# Designing a minibinder for a Bacillota SAM-dependent methyltransferase

The target is a SAM-dependent methyltransferase from a Bacillota bacterium.

Target sequence: MAPIGYVENSFLHPDEIPGRYKDSLSRIILRPDLEEGLYRLEEEERIIVIGYLHQARGYTLKEERRGRGNEVYGVFACRSPRRPNPVSLSVAELVRVEGSVLTVRGLDLINGTPVLDIKTVMPRENP

Starting binder: GMSLIERALLFLEELLDVFDSDSDKDFVDALDSVKVSFDDDSVYVTIKTNDGYDKDEVEELLEEVASAVRERFKIEVEAA

A model of the two together, with the target as the first chain:
Amino acid sequence: MAPIGYVENSFLHPDEIPGRYKDSLSRIILRPDLEEGLYRLEEEERIIVIGYLHQARGYTLKEERRGRGNEVYGVFACRSPRRPNPVSLSVAELVRVEGSVLTVRGLDLINGTPVLDIKTVMPRENP
Amino acid sequence: GMSLIERALLFLEELLDVFDSDSDKDFVDALDSVKVSFDDDSVYVTIKTNDGYDKDEVEELLEEVASAVRERFKIEVEAA
């Protein structure tokens, strides 16, 4: 699955995402040829962002095993549950659409996160 | 079969369908994020909700979704 864009914000590492990320703005920079596919997207209050978390913590060649002191092992030698290709599905407030660039609030993805897809959030209706 | 990513997307779509049909609240309006991670044989789902949502209620709905998609998930629910 090829990315359609990427996240741009001030969060460089997962540990830098503040506990109050709901107030933070981010930009999603989509490929320009996708602009026509964004027709009427600005009518949505919220969107679903599917990201590929390429900087997941377990994606290193070396990893310190917890509970065994300060020993360092290679990632392949630790049967760690960490995986190199995790997926995030995040709901964020859509602030504006400018060409193929989306400004959103409350996105919990770091700068440079590849975006795989954008989905609308269907309105909930009472029966 | 489906890839792990496709399985995660199916889970999310089913979650939205269940809340659309069964909840007095728009769960998506109360939802902060859903993180889907993988290990060898399991899918991990972490859900963050707004303060006004009952943690036990969310877990019950997730069990219904897991049954509907025939997946074994390790589910973690966090309050905002």

All structures and binding effects here are computed predictions, not laboratory measurements.

## A30W

Binder residue A30, in helix 2, has no steady contact with the target. Tryptophan here is predicted to strengthen binding, and the mutant becomes the running best. W30 makes no steady contact either, but the pose shifts, bringing binder F27 against target I48 and binder S33 against target S90. The benefit is probably indirect.

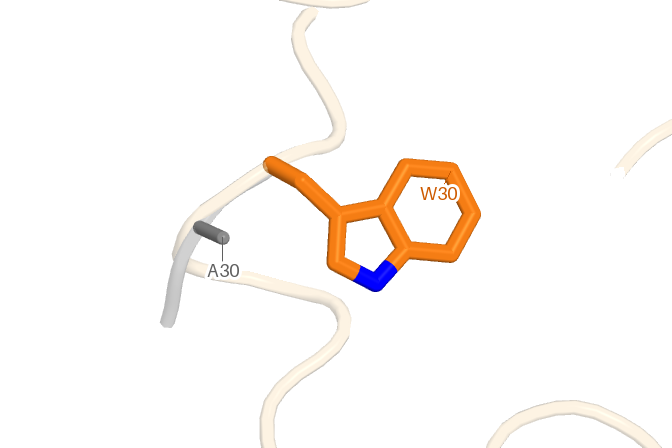
A30W, with no target residue near enough to draw; close-ups show old side chains in gray, new ones in orange and target residues in blue. Throughout, dashed lines are the polar contacts of just the one model drawn; the description keeps to bonds found in a majority of the models.

## I5T, E13M, L31F and V36T

I5 rests on target Y52, E13 forms a salt bridge with target K119, L31 touches target V91, and V36 pairs its backbone with target V87. The predicted effect is negative. In a shifted pose, T5 moves to target P86, T36 pairs with target N85, and M13 and F31 only graze the surface. The lost salt bridge and altered strand pairing are both plausible costs.

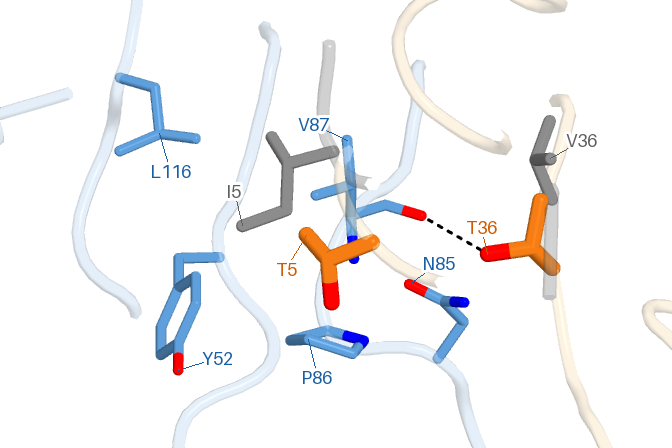
V36T and I5T with target Y52, N85, P86 and V87.

## A8I, E13K, L16P and F38Q

A8 lies against target V87, E13 pairs with target K119, and L16 covers target I48 and L89, while F38 has no steady partner. This mutant is predicted to weaken binding sharply, and it has no reliable pose. Proline may disrupt helix 1, and K13 could repel target K119.

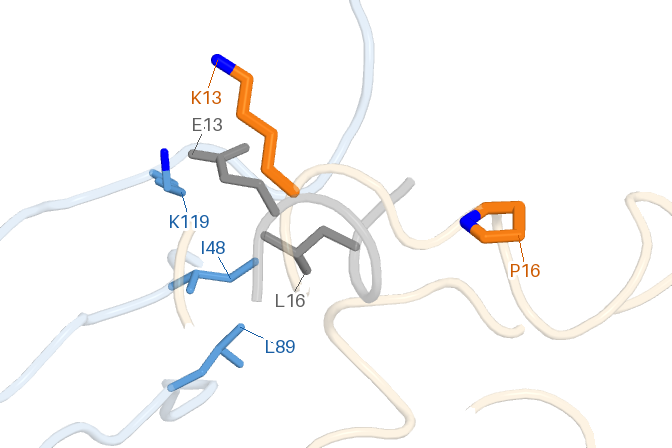
E13K and L16P, overlaid on the earlier pose, near target I48, L89 and K119.

## L16Q

This time only L16, the helix 1 leucine over target I48 and L89, changes. The predicted effect is strongly negative, with no dependable placement of the binder. Glutamine suits helices well, so the likelier problem is a polar amide on a hydrophobic patch.

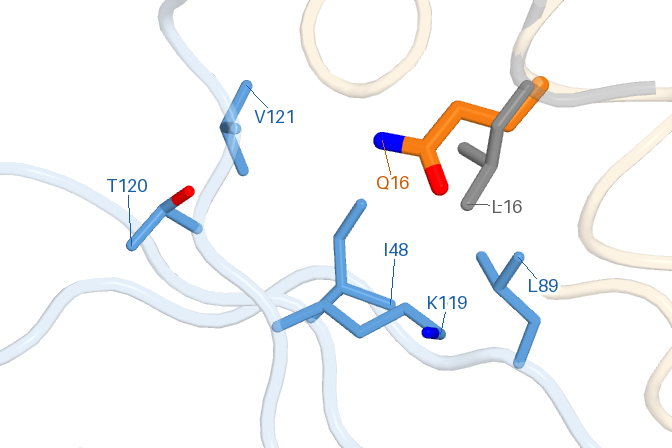
L16Q, overlaid on the earlier pose, near target I48, L89 and K119.

## L12V, F27L, V28A and K35Y

L12 contacts target L89, F27 target I48, and K35 target L53, while V28 nestles among target R46, V91 and V121. Together, the mutations are predicted to weaken binding. The pose shifts and Y35 hydrogen bonds to target D108, but binder S33 loses its own bond to that residue. L27 only brushes the target and A28 no longer reaches V91, so thinner hydrophobic packing may outweigh the gains.

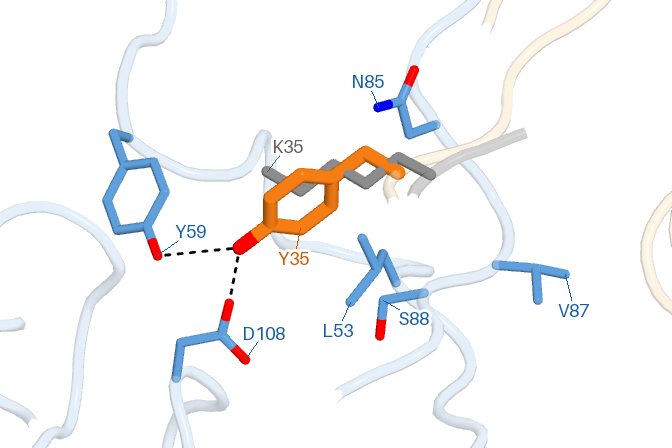
K35Y with target L53, S88 and D108.

## D32L

D32, on strand 1, hydrogen bonds to target Y21, forms a salt bridge with target K22 and pairs its backbone with target V91. Leucine leaves predicted binding about the same, and it is not kept. The polar side-chain contacts vanish while the backbone bond survives, suggesting that strand pairing matters more here. Exposed salt bridges often add little because water competes for both charges.

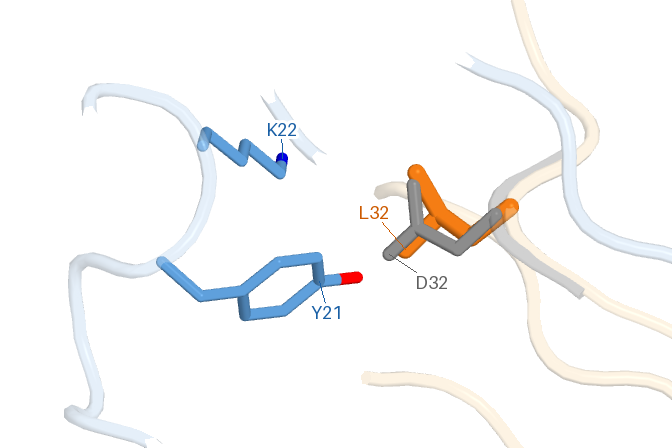
D32L beside target Y21 and K22.

## L12W, L16F, K25F and S33T

L12 and L16 share target L89, and L16 also reaches target I48. S33 touches target S90 and hydrogen bonds to target D108, while K25 has no steady contact. The predicted effect is large and negative, and no trustworthy pose emerges. Aromatic rings at 12 and 16 may be too bulky for this patch, though neither is tested alone.

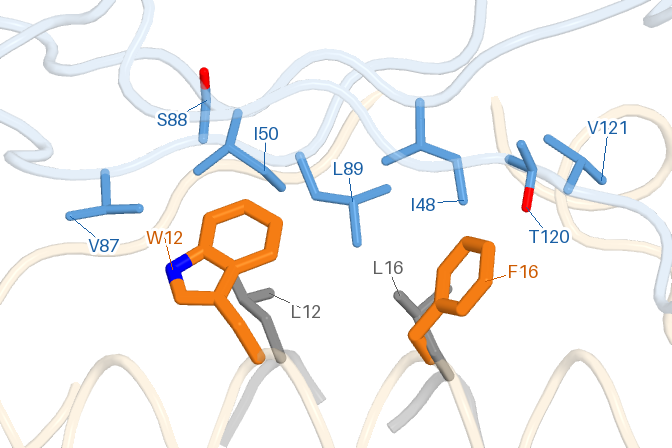
L12W and L16F, overlaid on the earlier pose, near target I48, I50 and L89.

## I5V, A8S, L12T and V28A

In helix 1, I5, A8 and L12 meet target Y52, V87 and L89 respectively, and in helix 2, V28 meets target R46, V91 and V121. The mutant is predicted to weaken binding greatly and cannot be placed with confidence. Each replacement is smaller or more polar, which probably erodes the hydrophobic face.

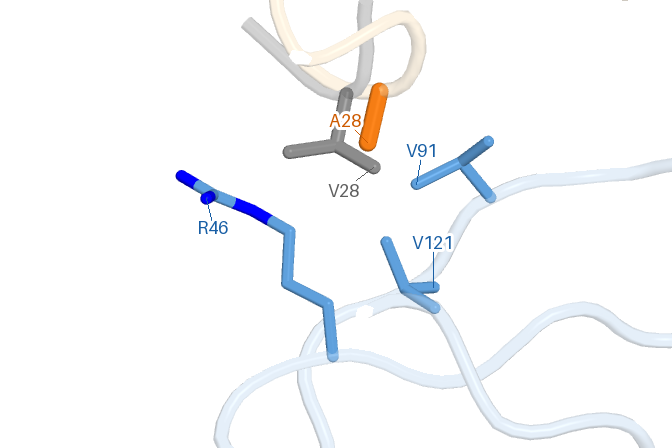
V28A, overlaid on the earlier pose, with target R46, V91 and V121.

## F27Y and L31I

F27 leans on target I48, and the loop residue L31 on target V91. Predicted binding is essentially unchanged, so the running best stands. Y27 keeps the I48 contact, while I31 only skims V91 in a shifted pose. Both swaps preserve size and general character, which may be why they are tolerated.

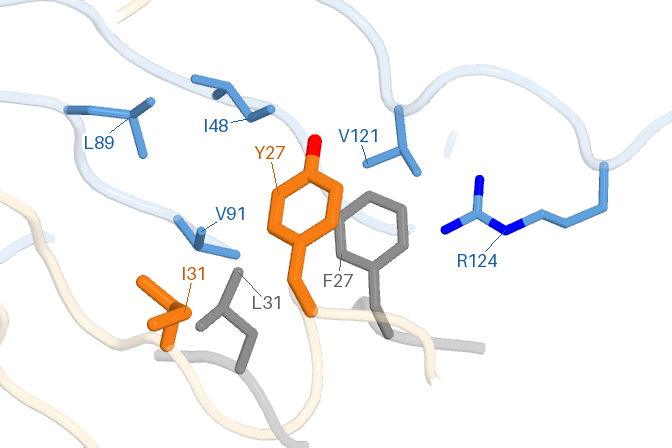
F27Y and L31I near target I48, L89 and V91.

## L9I and S33Y

L9 touches target M1, and S33 sits against target S90 while hydrogen bonding to target D108. The predicted effect is strongly negative, leaving no credible pose. Tyrosine may not fit where serine tucks against the target, although the beta-branched isoleucine could also unsettle helix 1.

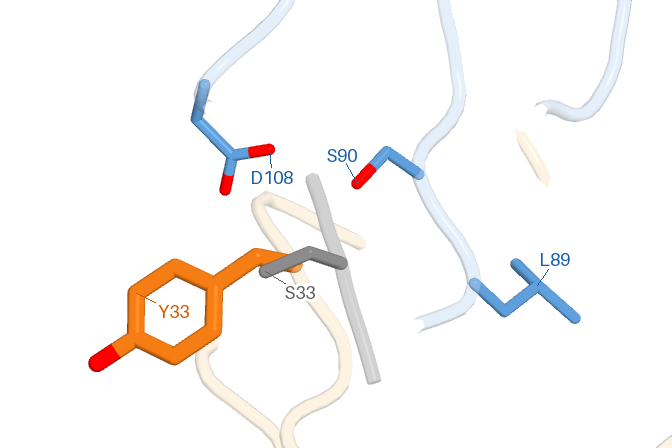
S33Y, overlaid on the earlier pose, with target L89, S90 and D108.

## A8S

A8 presents its methyl group to target V87. Serine in its place is predicted to weaken binding. S8 still touches V87, and a shift in pose lets binder N50 hydrogen bond to target K22. That apparently fails to compensate for a hydroxyl against a nonpolar side chain.

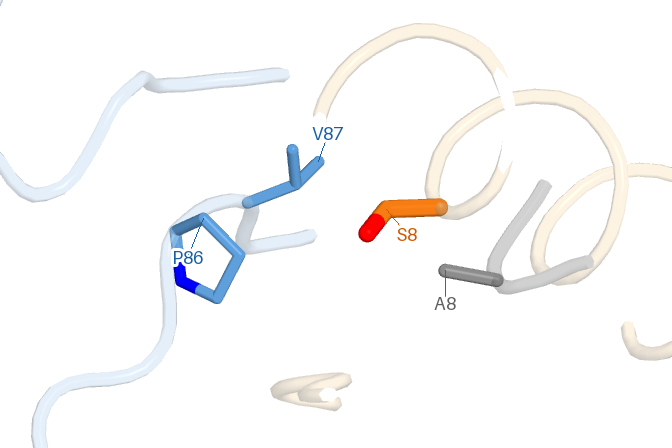
A8S with target P86 and V87, the old binder overlaid on the new pose.

## L4D, A8M, F19M and Y44L

Of these residues, only A8 has a steady contact, with target V87. The mutant is predicted to strengthen binding greatly and becomes the running best, retaining W30. M8 spans target P84 and V87, D4 also reaches P84, and M19 and L44 stay off the interface. The pose shifts so that binder I5, L9 and L12 all close in on V87. This tighter hydrophobic cluster is a likely explanation, but no single mutation can take the credit.

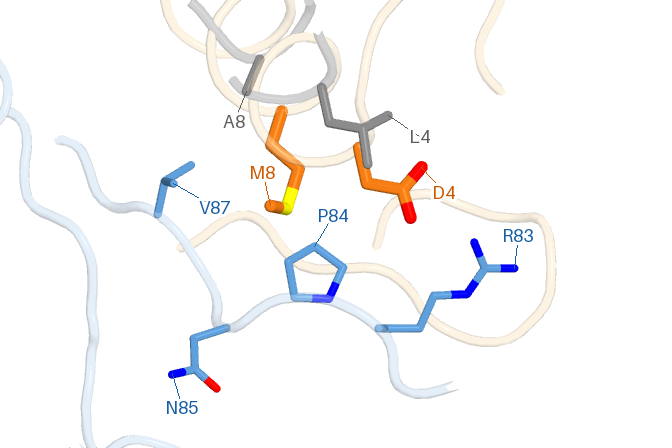
A8M and L4D with target R83, P84, N85 and V87.

## D20S, D26N, V28H and D32Q

D20 touches target M122, D26 forms a salt bridge with target R124, V28 contacts target R46, V91 and V121, and D32 engages target Y21, K22 and V91. The predicted effect is negative. N26 and Q32 lose their salt bridges, H28 loses V91, and binder D29 parts from target R46. Since D32L was tolerated earlier, the cost may lie with the other mutations or with removing several acids at once.

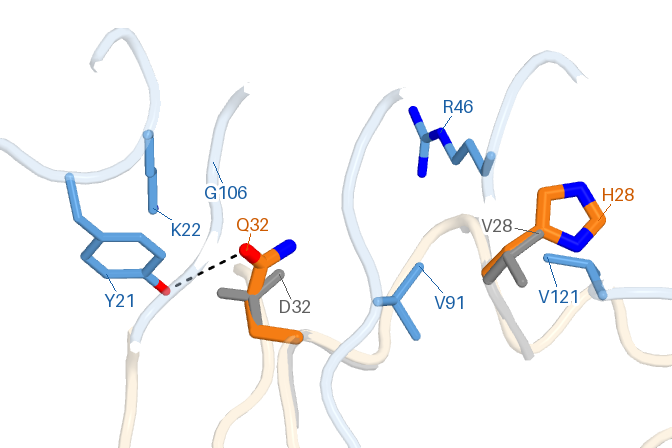
D32Q and V28H near target Y21, K22, R46 and V91.

## L12R and K48Q

L12 now lies across target V87, S88 and L89. Binder K48, on strand 2, rests on target Y21 and forms a salt bridge with target D108. This pair is predicted to weaken binding severely, with no convincing pose. It would put a charge into the hydrophobic patch and remove one facing D108, and either could be costly.

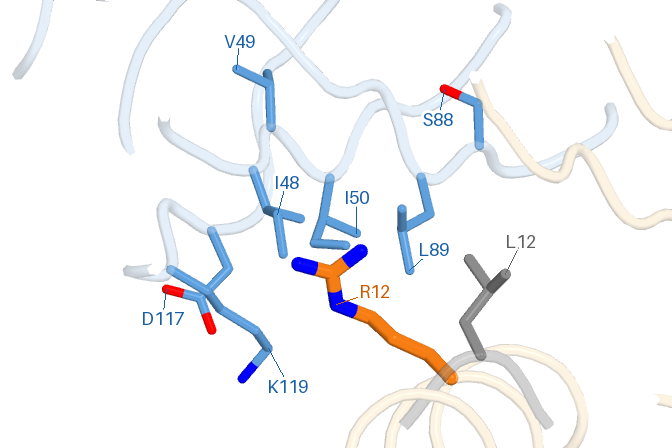
L12R, overlaid on the earlier pose, near target I48, I50 and L89.

## L31H and A80Y

L31 only grazes target L89 and V91, and the terminal A80 only grazes target Y21. The predicted effect is strongly negative, and the pose becomes uncertain. Such light contacts do not explain the result, though L31 may help support the binder's own fold.

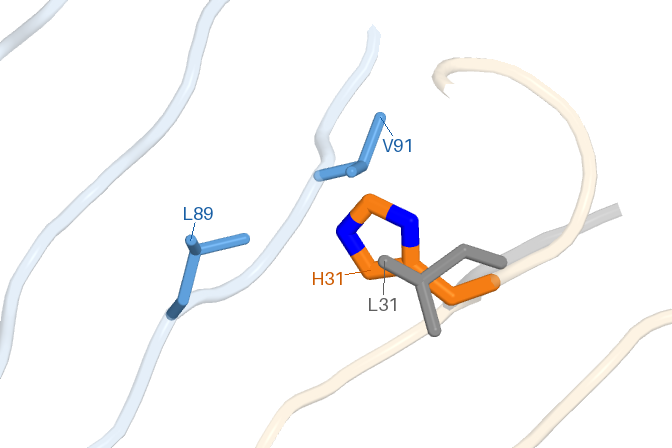
L31H, overlaid on the earlier pose, with target L89 and V91.

## L12M and K48E

These mutations again replace L12, over target V87 to L89, and binder K48, the partner of target Y21 and D108. They are predicted to weaken binding substantially. M12 keeps V87 and L89, but E48 puts a negative charge near D108, and in the shifted pose binder L16 loses target I48. Repulsion is a plausible cause, though methionine may contribute.

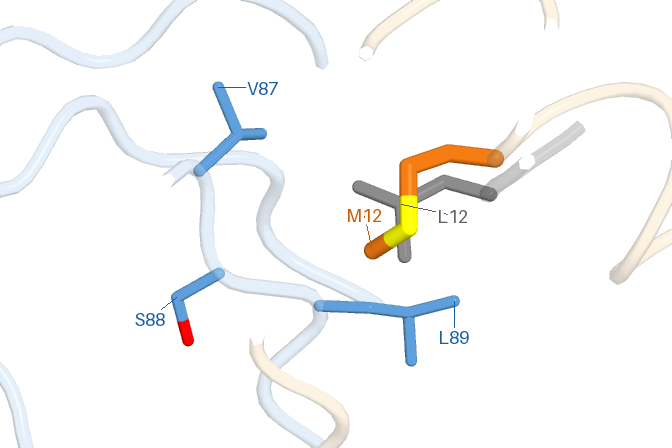
L12M with target V87, S88 and L89, the old binder overlaid on the new pose.

## D29E and K48R

D29 forms a salt bridge with target R46, and binder K48 forms one with target D108 while touching target Y21. The predicted effect is positive, and both mutations join the running best. These contacts persist, and binder A80 gains a backbone hydrogen bond to target G19. The longer side chains may reach their partners more comfortably with the same charges, but their contributions cannot be separated.

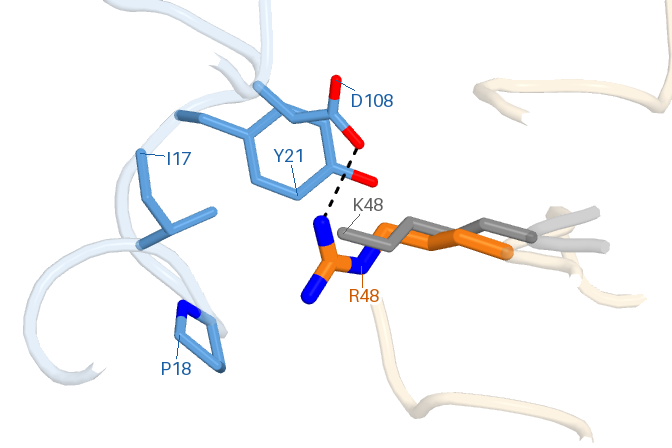
K48R with target I17, P18, Y21 and D108.

## I5F, L31W, D32F and F38S

I5 sits among target M1, Y52 and V87, and L31 brushes target V91. D32 bonds to target Y21 and V91, and F38 rests on target R83. The mutant is predicted to weaken binding markedly and finds no reliable pose. The new aromatic rings may crowd the interface, while serine gives up the bulk that lay against R83.

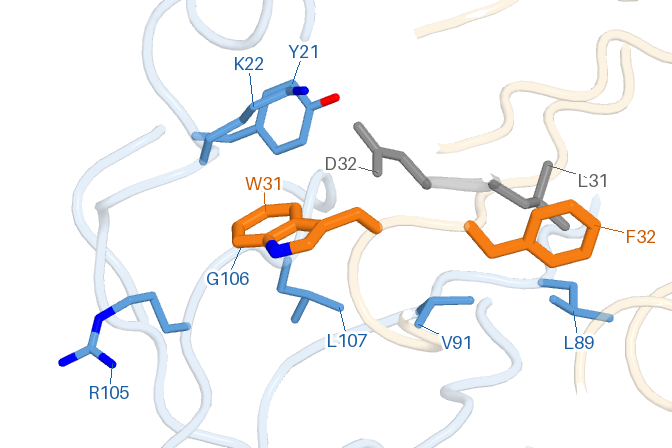
D32F and L31W, overlaid on the earlier pose, near target Y21, K22 and V91.

## M8Q

M8 covers target P84 and V87. With glutamine, similar in length but polar, the predicted effect is strongly negative. Q8 still touches V87 and hydrogen bonds to the backbone of target N85, but the pose shifts, and binder I5 loses V87 while binder A80 loses target G19. As with A8S, this position appears to favor a nonpolar side chain.

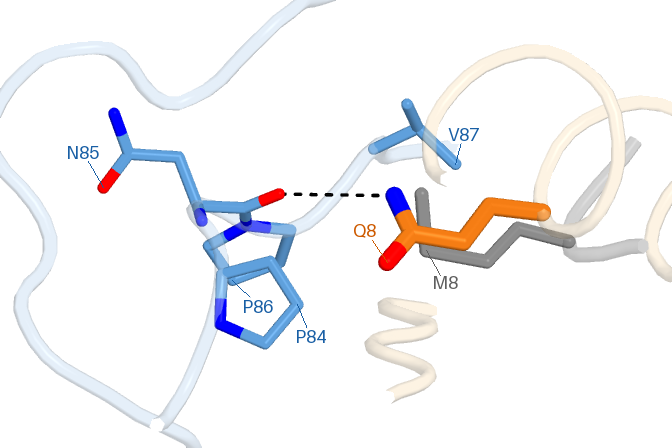
M8Q with target P84 to V87, the old binder overlaid on the new pose.

## The final design

The best design overall carries L4D, A8M, F19M, D29E, A30W, Y44L and K48R. It is predicted to bind far more strongly than the starting binder, and its interface is modelled with confidence.

Final binder: GMSDIERMLLFLEELLDVMDSDSDKDFVEWLDSVKVSFDDDSVLVTIRTNDGYDKDEVEELLEEVASAVRERFKIEVEAA

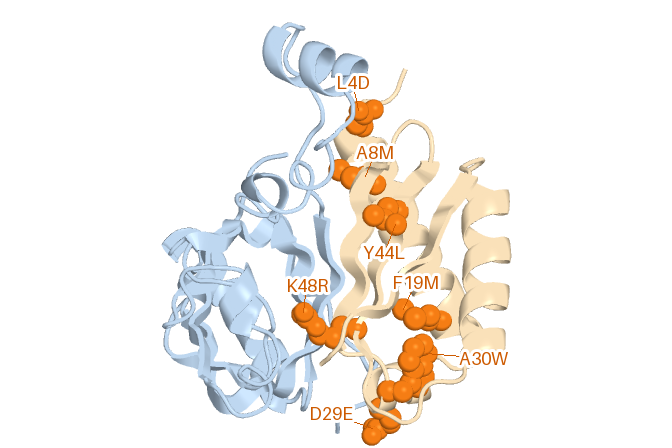
The final complex, with the target in pale blue, the binder in pale orange and the changed side chains as orange spheres.

## What this target wants from a binder

The predictions favor a binder that pairs with the target's exposed strand and covers the hydrophobic surface beside it. The backbones of binder D32, V34 and V36 hydrogen bond to target V91, L89 and V87. Helix 1 lays I5, M8, L9, L12 and L16 over the patch around target V87, L89 and I48, and helix 2 extends the cover with F27 and V28. The clearest evidence is at binder positions 8 and 16, where single polar substitutions weaken predicted binding. Methionine and leucine suit these sites, while position 27 appears to accept either phenylalanine or tyrosine.

Around the edge, the predictions favor matched charges: an acid at binder 29 for target R46, and a base at binder 48 for target D108. A small serine at binder 33 also bonds to D108, whereas the side chain at binder 32 seems more flexible in its requirements.

The main thing to avoid is polarity on the hydrophobic face. Proline in helix 1, bulky rings at binder 12, 16 or 33, a smaller side chain at 28 and an acid at 48 also look unfavorable, though these appear only in combined mutants. A new hydrogen bond is not enough if it comes at the expense of hydrophobic packing.